Scientist: The target is an archaeal PUA domain-containing protein, with this sequence: MLGDLVRLRAVADYQFGRGAGDALFPSDATVEYSKNTGKPRHVEAGGALLASYRPNDGLFTLTIAGARRLLEGTGAPGYTVTILDDVVEAVEGGGNVFAKHVADAGEAIRPGDEVVVVNPGREVIAVGKALLTREEMLRFKTGAAVKVRRGRSRHR

The starting minibinder is: MSEEEEFEDLLFTLLEDDDPDDIEDFLESHFKRVAGSPERMKELSSRFLDFAISELGRFAREGNPRKVARAILIIAAVIAIILQ

A model of the two together, with the target as the first chain:
């Protein structure tokens, strides 16, 4: 348990940058494990589900709650994709992010990476998978840049 | 964070989970932890059930059979928890 948190924090720091491990795996974190494989599956803290373990590559996906903690704890935009205000409503409702709507993106983002979509005020709008690199997001006029897994609200 | 937002985080995480074998055990542990008592656990599980059924309807109208199939498994797991 304790030794596992150290390793999981290190993976989060590798994936999202310094501070990520402490943000996603606070001292009161609970990690749920697979009965069949013994590998981690879900991370919870404060009654909120924060992240899930991807068994294929050993990296994490985020909930909205997890993304908020991550953004607060790291301060660094390496995993963020910033979108224009005029598309926030569509994206927070679950719509994908298209390249022409990207205002900025983390320098090292690669296709397949878990990313946090933010507005210019750095509020979490959505989480999902990058489909393009930063360079492609900023250069392309058409096509999806982020496949949104979960927007912050669907009640509109 | 509202309960609806927490339910959305929970549901969409489980919809994308690569290994569904542990859904019931995970949900039971999660609801026990959040609720803090068996009485509140049953109430919380029932509210999540209602939410999941509503979302199943949305997925069906969107024509998303993969999400529909997974939501049915999640709903079945919640029902099993409630009937314990």
């Amino acid at each position: 348990m304790l030794g596992d948190l150290v390793r999981l924090r290190a993976v989060a720091d590798y994936q999202f940058g310094r501070g990520a491990g402490d943000a996603l795996f606070p001292s009161d974190a609970t990690v749920e494990y697979s009965k069949n494989t013994g590998k981690p599956r879900h991370v919870e803290a404060g009654g909120a589900l924060l992240a899930s373990y991807r068994p294929n590559d050993g990296l994490f996906t985020l909930t909205i709650a997890g993304a908020r903690r991550l953004l607060e704890g790291t301060g660094a935009p390496g995993y963020t994709v910033t979108i224009l205000d005029d598309v926030v409503e569509a994206v927070e409702g679950g719509g994908n992010v298209f390249a022409k709507h990207v205002a900025d993106a983390g320098e090292a983002i690669r296709p397949g990476d878990e990313v946090v979509v933010v507005n210019p005020g750095r509020e979490v709008i959505a989480v999902g998978k990058a489909l393009l690199t930063r360079e492609e997001m900023l250069r392309f006029k058409t096509g999806a840049a982020v496949k949104v897994r979960r927007g912050r609200s669907r009640h509109r | 964070m509202s309960e609806e937002e927490e339910f959305e985080d929970l549901l969409f995480t489980l919809l994308e989970d690569d290994d569904p074998d542990d859904i019931e055990d995970f949900l039971e542990s999660h609801f026990k932890r959040v609720a803090g008592s068996p009485e509140r656990m049953k109430e919380l599980s029932s509210r999540f059930l209602d939410f999941a059924i509503s979302e199943l309807g949305r997925f069906a109208r969107e024509g998303n059979p993969r999400k529909v199939a997974r939501a049915i498994l999640i709903i079945a797991a919640v029902i099993a928890i409630i009937l314990q």

Colleague: All structures and outcomes here are model predictions, plausible but unverified by experiment.

Scientist: What does F to Y at position 26, in the binder's second helix, do?

Colleague: It makes a poorer predicted binder. F26 rests against the target's E32, H42, E44 and L49, whereas the tyrosine variant cannot be placed reliably. That patch may not accommodate an added hydroxyl.

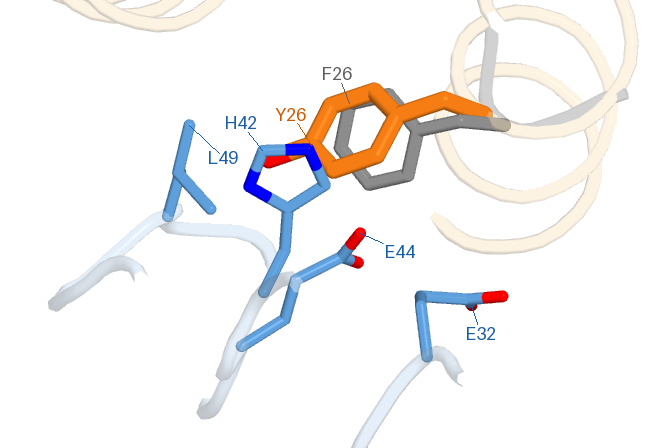
F to Y at position 26, overlaid on the earlier pose near target E32, H42, E44 and L49, with the old side chain gray, the new orange and the target blue. In every panel, a dashed line is a polar contact in that particular model; the description keeps to bonds found in a majority of the models.

Scientist: And D to E at 22, in the same helix?

Colleague: That is a better predicted binder, and becomes the working design. Glutamate keeps the hydrogen bonds to the target's S34 and K35 backbone and the salt bridge to R41, and also bonds to N36. The extra reach seems to outweigh approaching the target's negative E32.

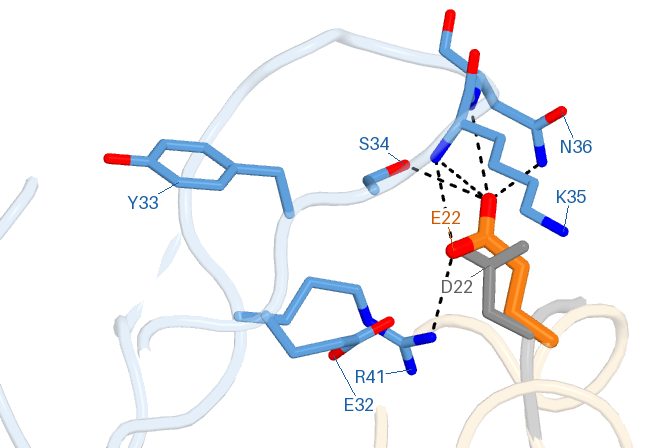
D to E at position 22, with target E32, S34, K35, N36 and R41.

Scientist: What about E to D at 16, in the first helix, with E to G at 55, in the third?

Colleague: The pair gives a better predicted binder and is kept. Salt bridges to the target's R149 and R154 are lost, while binder E8 and F12 gain contact with target H155, and binder D18 with target P55. Those gains may compensate, but neither mutation can be credited alone.

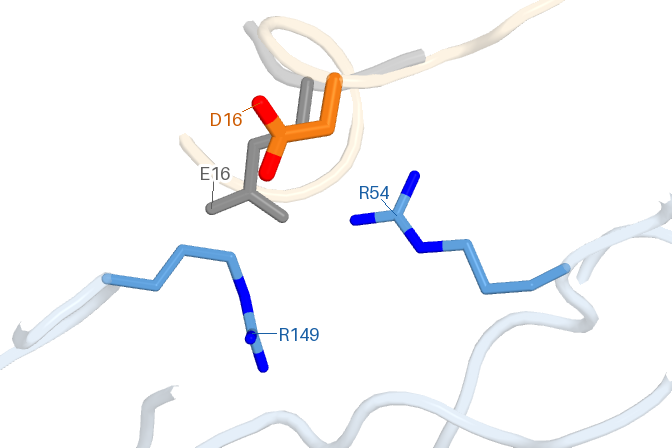
E to D at position 16, with target R54 and R149.

Scientist: Suppose the first helix takes E to Q at 4 and F to E at 12?

Colleague: The predicted binder is far poorer. Position 4 loses its salt bridge to the target's R154, and position 12 still meets R150 but leaves H155. Even beside arginine, an acid may be a weak substitute for a ring, though the two effects are entangled.

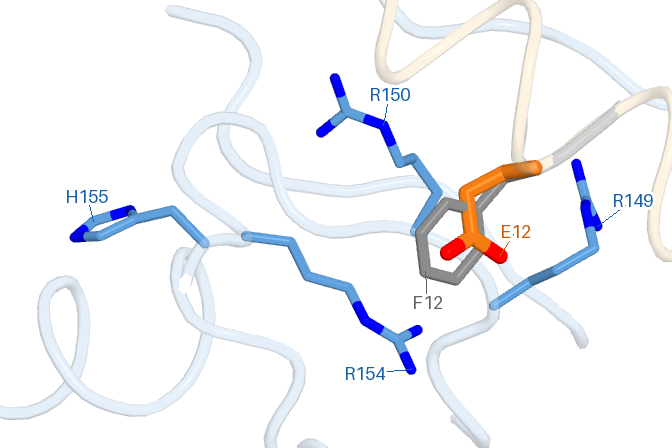
F to E at position 12, with target R149, R150, R154 and H155.

Scientist: How about M to Y at 1, the binder's tip, and E to K at 8?

Colleague: A much poorer predicted binder, with no dependable placement. M1 normally touches the target's A65, and E8 lies against R150 and R154, where lysine could be repelled.

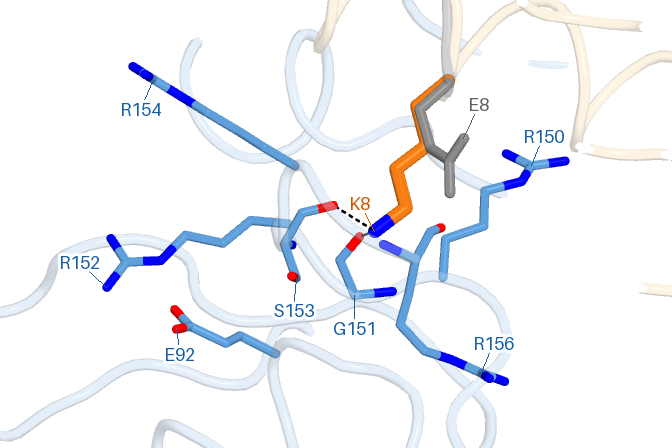
E to K at position 8, with target residues including R150, R152, R154 and R156.

Scientist: And M to F at 1, with D to S at 18, in the loop after the first helix?

Colleague: This too is a far poorer predicted binder, and its docking is uncertain. The original residues touch the target's A65 and P55, respectively. A ring at position 1 may fit badly, but it is never tested alone.

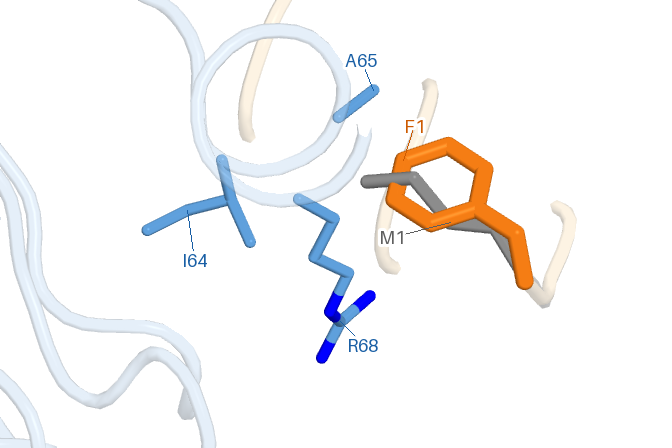
M to F at position 1, with target I64, A65 and R68.

Scientist: What of D to E at 21 and H to L at 30, in the second helix?

Colleague: They yield a much poorer predicted binder that finds no convincing position. D21 only grazes the target's N36, but H30 hydrogen-bonds to E44. Leucine's side chain cannot, which may matter.

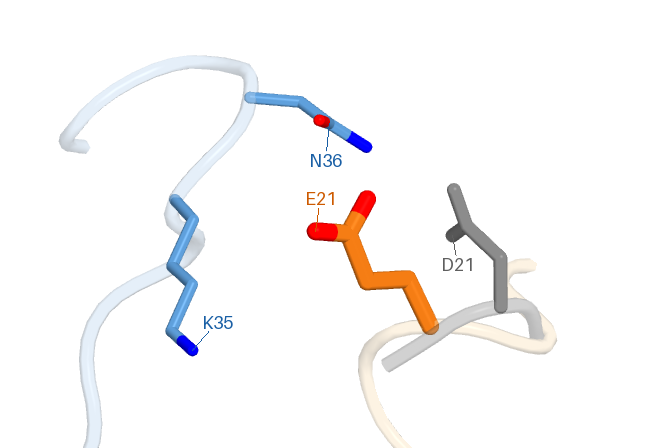
D to E at position 21, overlaid on the earlier pose near target K35 and N36.

Scientist: Take E to L at 5 and F to H at 26.

Colleague: The result is a far poorer predicted binder, without a trustworthy pose. Leucine cannot form E5's salt bridge to the target's R68, and histidine offers a smaller, more polar ring to E32, H42 and E44. Either could be responsible.

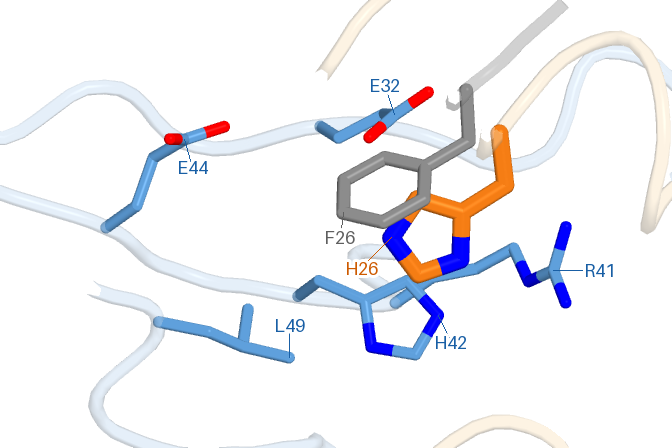
F to H at position 26, with target E32, R41, H42, E44 and L49.

Scientist: What does R to E at 58, in the third helix, do?

Colleague: It gives a poorer predicted binder. A like-charge encounter with the target's R154 becomes a salt bridge, but arginine's contacts with H155 and R156 vanish, and binder E8 and F12 also lose H155. Those contacts apparently count for more than matching charges.

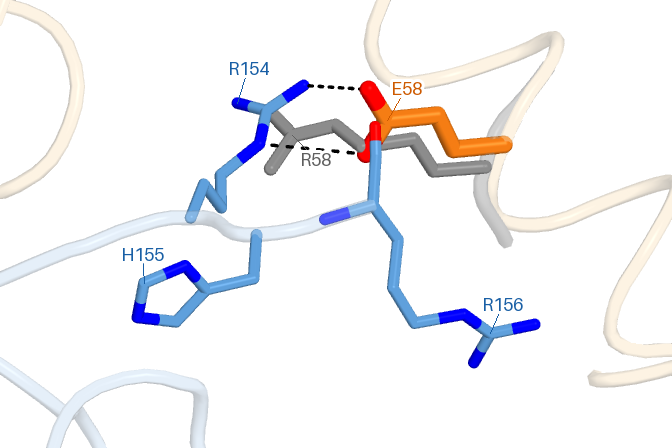
R to E at position 58, with target R154, H155 and R156.

Scientist: And T to V at 13 with H to Y at 30?

Colleague: Together they make a better predicted binder, the new working design. Valine keeps threonine's contact with the target's L49 and adds H42. Tyrosine gives up the hydrogen bond to E44 but lies across E44 and L49 and bonds to the G47 backbone. Fuller covering of the greasy L49 plausibly helps.

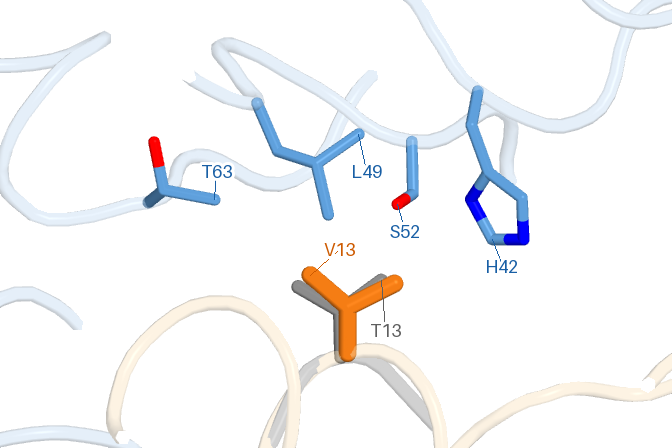
T to V at position 13, with target H42, L49, S52 and T63.

Scientist: What about Y to K at 30, with R to E at 58?

Colleague: That variant is a poorer predicted binder. The new residues form salt bridges with the target's E44 and R154, respectively, but the ring's packing against E44 and L49 is gone. Since the mutation at 58 is unfavorable earlier on its own, lysine's share is unclear.

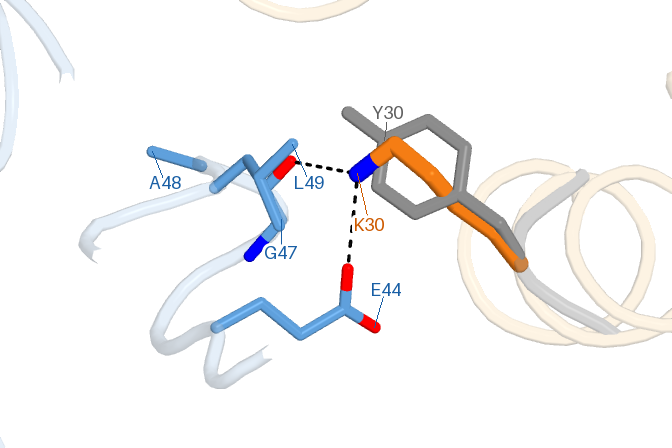
Y to K at position 30, with target E44, G47, A48 and L49.

Scientist: Consider E to T at 8 and V to Y at 13.

Colleague: They produce a far poorer predicted binder whose placement is unreliable. E8 contacts the target's R150, R154 and H155, while V13 sits against H42 and L49, where tyrosine may be too bulky.

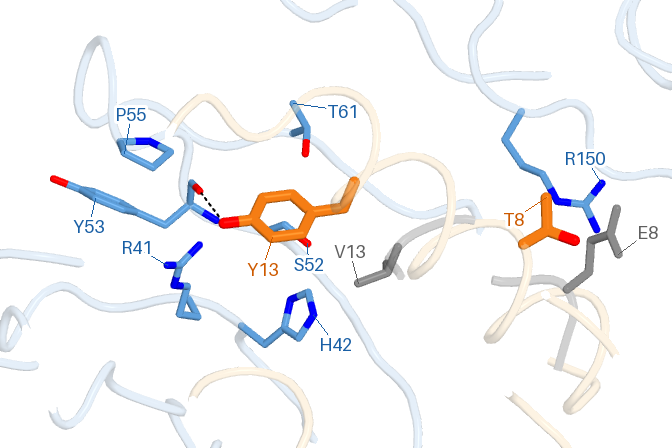
V to Y at position 13 and E to T at 8, with target residues including R41, H42, S52 and R150.

Scientist: And E to G at 8, with S to E at 54, in the third helix?

Colleague: A better predicted binder, so both carry forward. Glycine loses E8's contacts, merely brushing the target's R150, and E54 has no lasting partner where serine grazed R154. Binder D19 gains a hydrogen bond to target N36, but the contacts do not really explain the improvement.

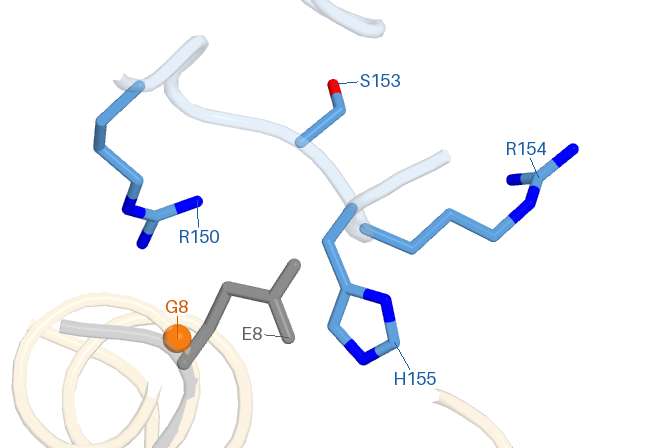
E to G at position 8, with target R150, S153, R154 and H155.

Scientist: What happens with F to W at 12 and F to Y at 59, in the third helix?

Colleague: The outcome is a better predicted binder, which becomes the working design. Where F12 met the target's R150 and H155, tryptophan lies against R150, R154 and R156 and hydrogen-bonds to the R154 and H155 backbone. Position 59, previously without a consistent partner, touches R156 and bonds to its backbone. Both rings can donate hydrogen bonds, which probably suits this arginine-rich tail.

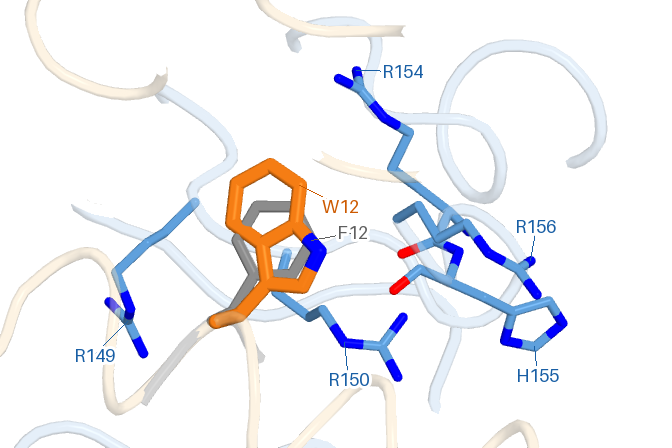
F to W at position 12, with target R149, R150, R154, H155 and R156.

Scientist: And E to K at 62, along the third helix?

Colleague: That alone makes a far poorer predicted binder. The salt bridge to the target's R154 disappears, and binder E4 and W12 lose contacts with the tail. Reversing the charge likely unsettles that whole region.

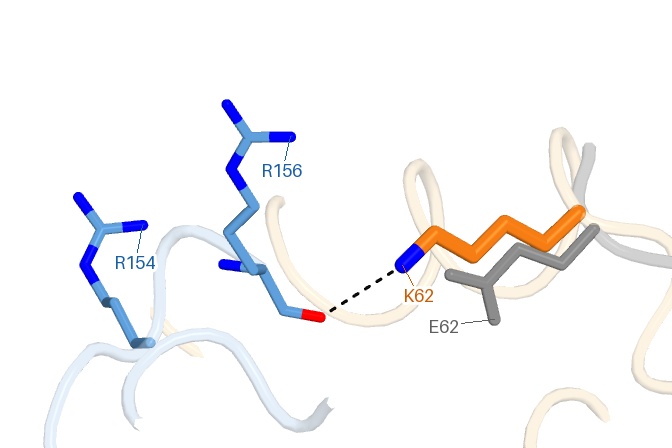
E to K at position 62, with target R154 and R156.

Scientist: How do D to R at 25 and F to M at 26 fare?

Colleague: They give a much poorer predicted binder. Position 25 trades a salt bridge with the target's K35 for one with E32. Methionine keeps H42 but loses E32 and L49, again suggesting that phenylalanine's shape matters.

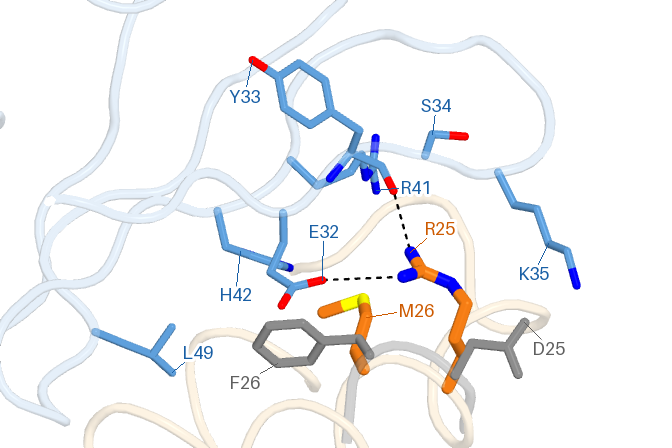
F to M at position 26 and D to R at 25, with target residues including E32, K35, H42 and L49.

Scientist: What about E to Q at 5?

Colleague: It is a poorer predicted binder. The salt bridge to the target's R68 and a main-chain hydrogen bond to R150 give way to glancing contacts. Glutamine is similar in size, so the charge seems important.

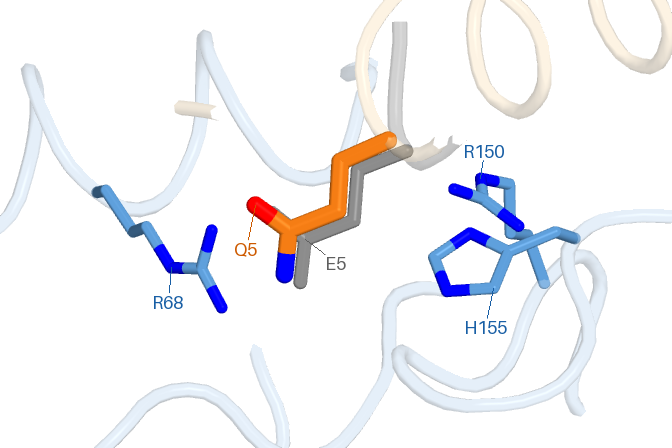
E to Q at position 5, with target R68, R150 and H155.

Scientist: And D to P at 19, in the loop, with R to Q at 58?

Colleague: The predicted binder is much poorer. Proline keeps a main-chain bond to the target's R41 but loses the salt bridge, and glutamine leaves R154, only skimming R156. The binder also sits differently, perhaps because proline constrains the loop.

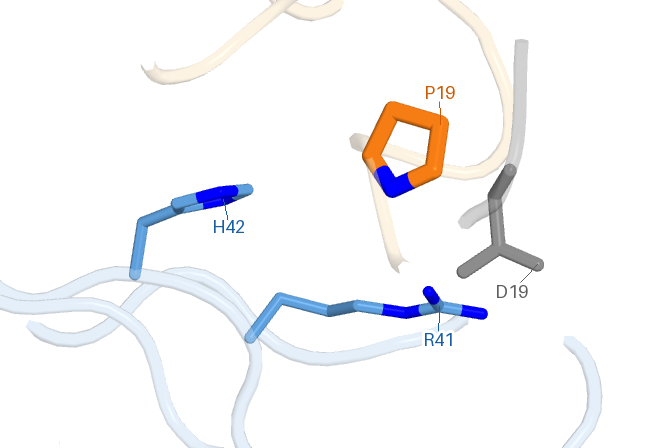
D to P at position 19, with the old binder overlaid on the new pose near target R41 and H42.

Scientist: What of D to S at 16 and Y to W at 30?

Colleague: A far poorer predicted binder results. Serine loses a faint contact with the target's R149, and tryptophan keeps G47 and L49 but leaves E44. The binder moves and loses tail contacts, possibly to accommodate the larger ring.

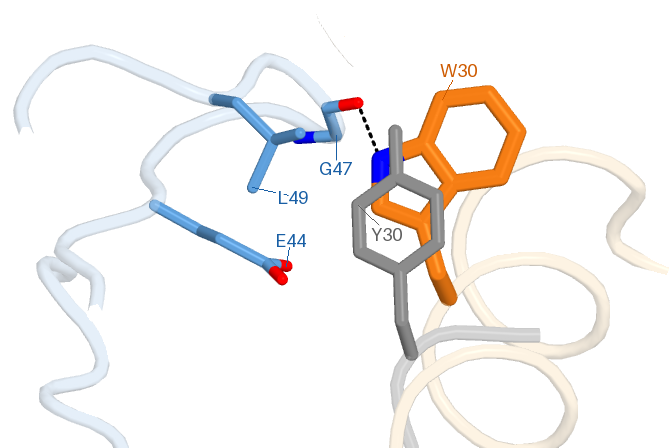
Y to W at position 30, with target E44, G47 and L49.

Scientist: Which design comes out best overall?

Colleague: The working design that gained W12 and Y59, also carrying G8, V13, D16, E22, Y30, E54 and G55. It is a far better predicted binder than the start, with a confidently modelled interface: MSEEEEFGDLLWVLLDDDDPDEIEDFLESYFKRVAGSPERMKELSSRFLDFAIEGLGRYAREGNPRKVARAILIIAAVIAIILQ

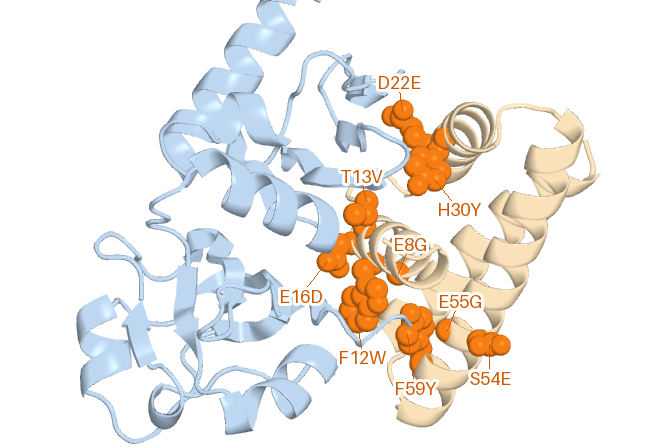
The final complex, with the target pale blue, the binder pale orange and changed side chains as orange spheres.

Scientist: So what does this target want?

Colleague: The predictions favor acids facing its basic residues: binder E5 at R68, D9 at R150, D17 and D19 at R41, D25 at K35, and E62 at R154, with E22 reaching the target's S34 to N36 loop. Around the target's H42 and L49, they favor compact V13 and the rings of F26 and Y30. Its tail suits hydrogen-bonding aromatics, binder W12 and Y59, although these are only tested together.

They disfavor removing the negative charge at binder position 5, reversing it at 62, replacing F26, and probably adding bulk at 13 or going beyond tyrosine at 30. As binder R58 suggests, a new salt bridge is not necessarily worth the contacts it displaces.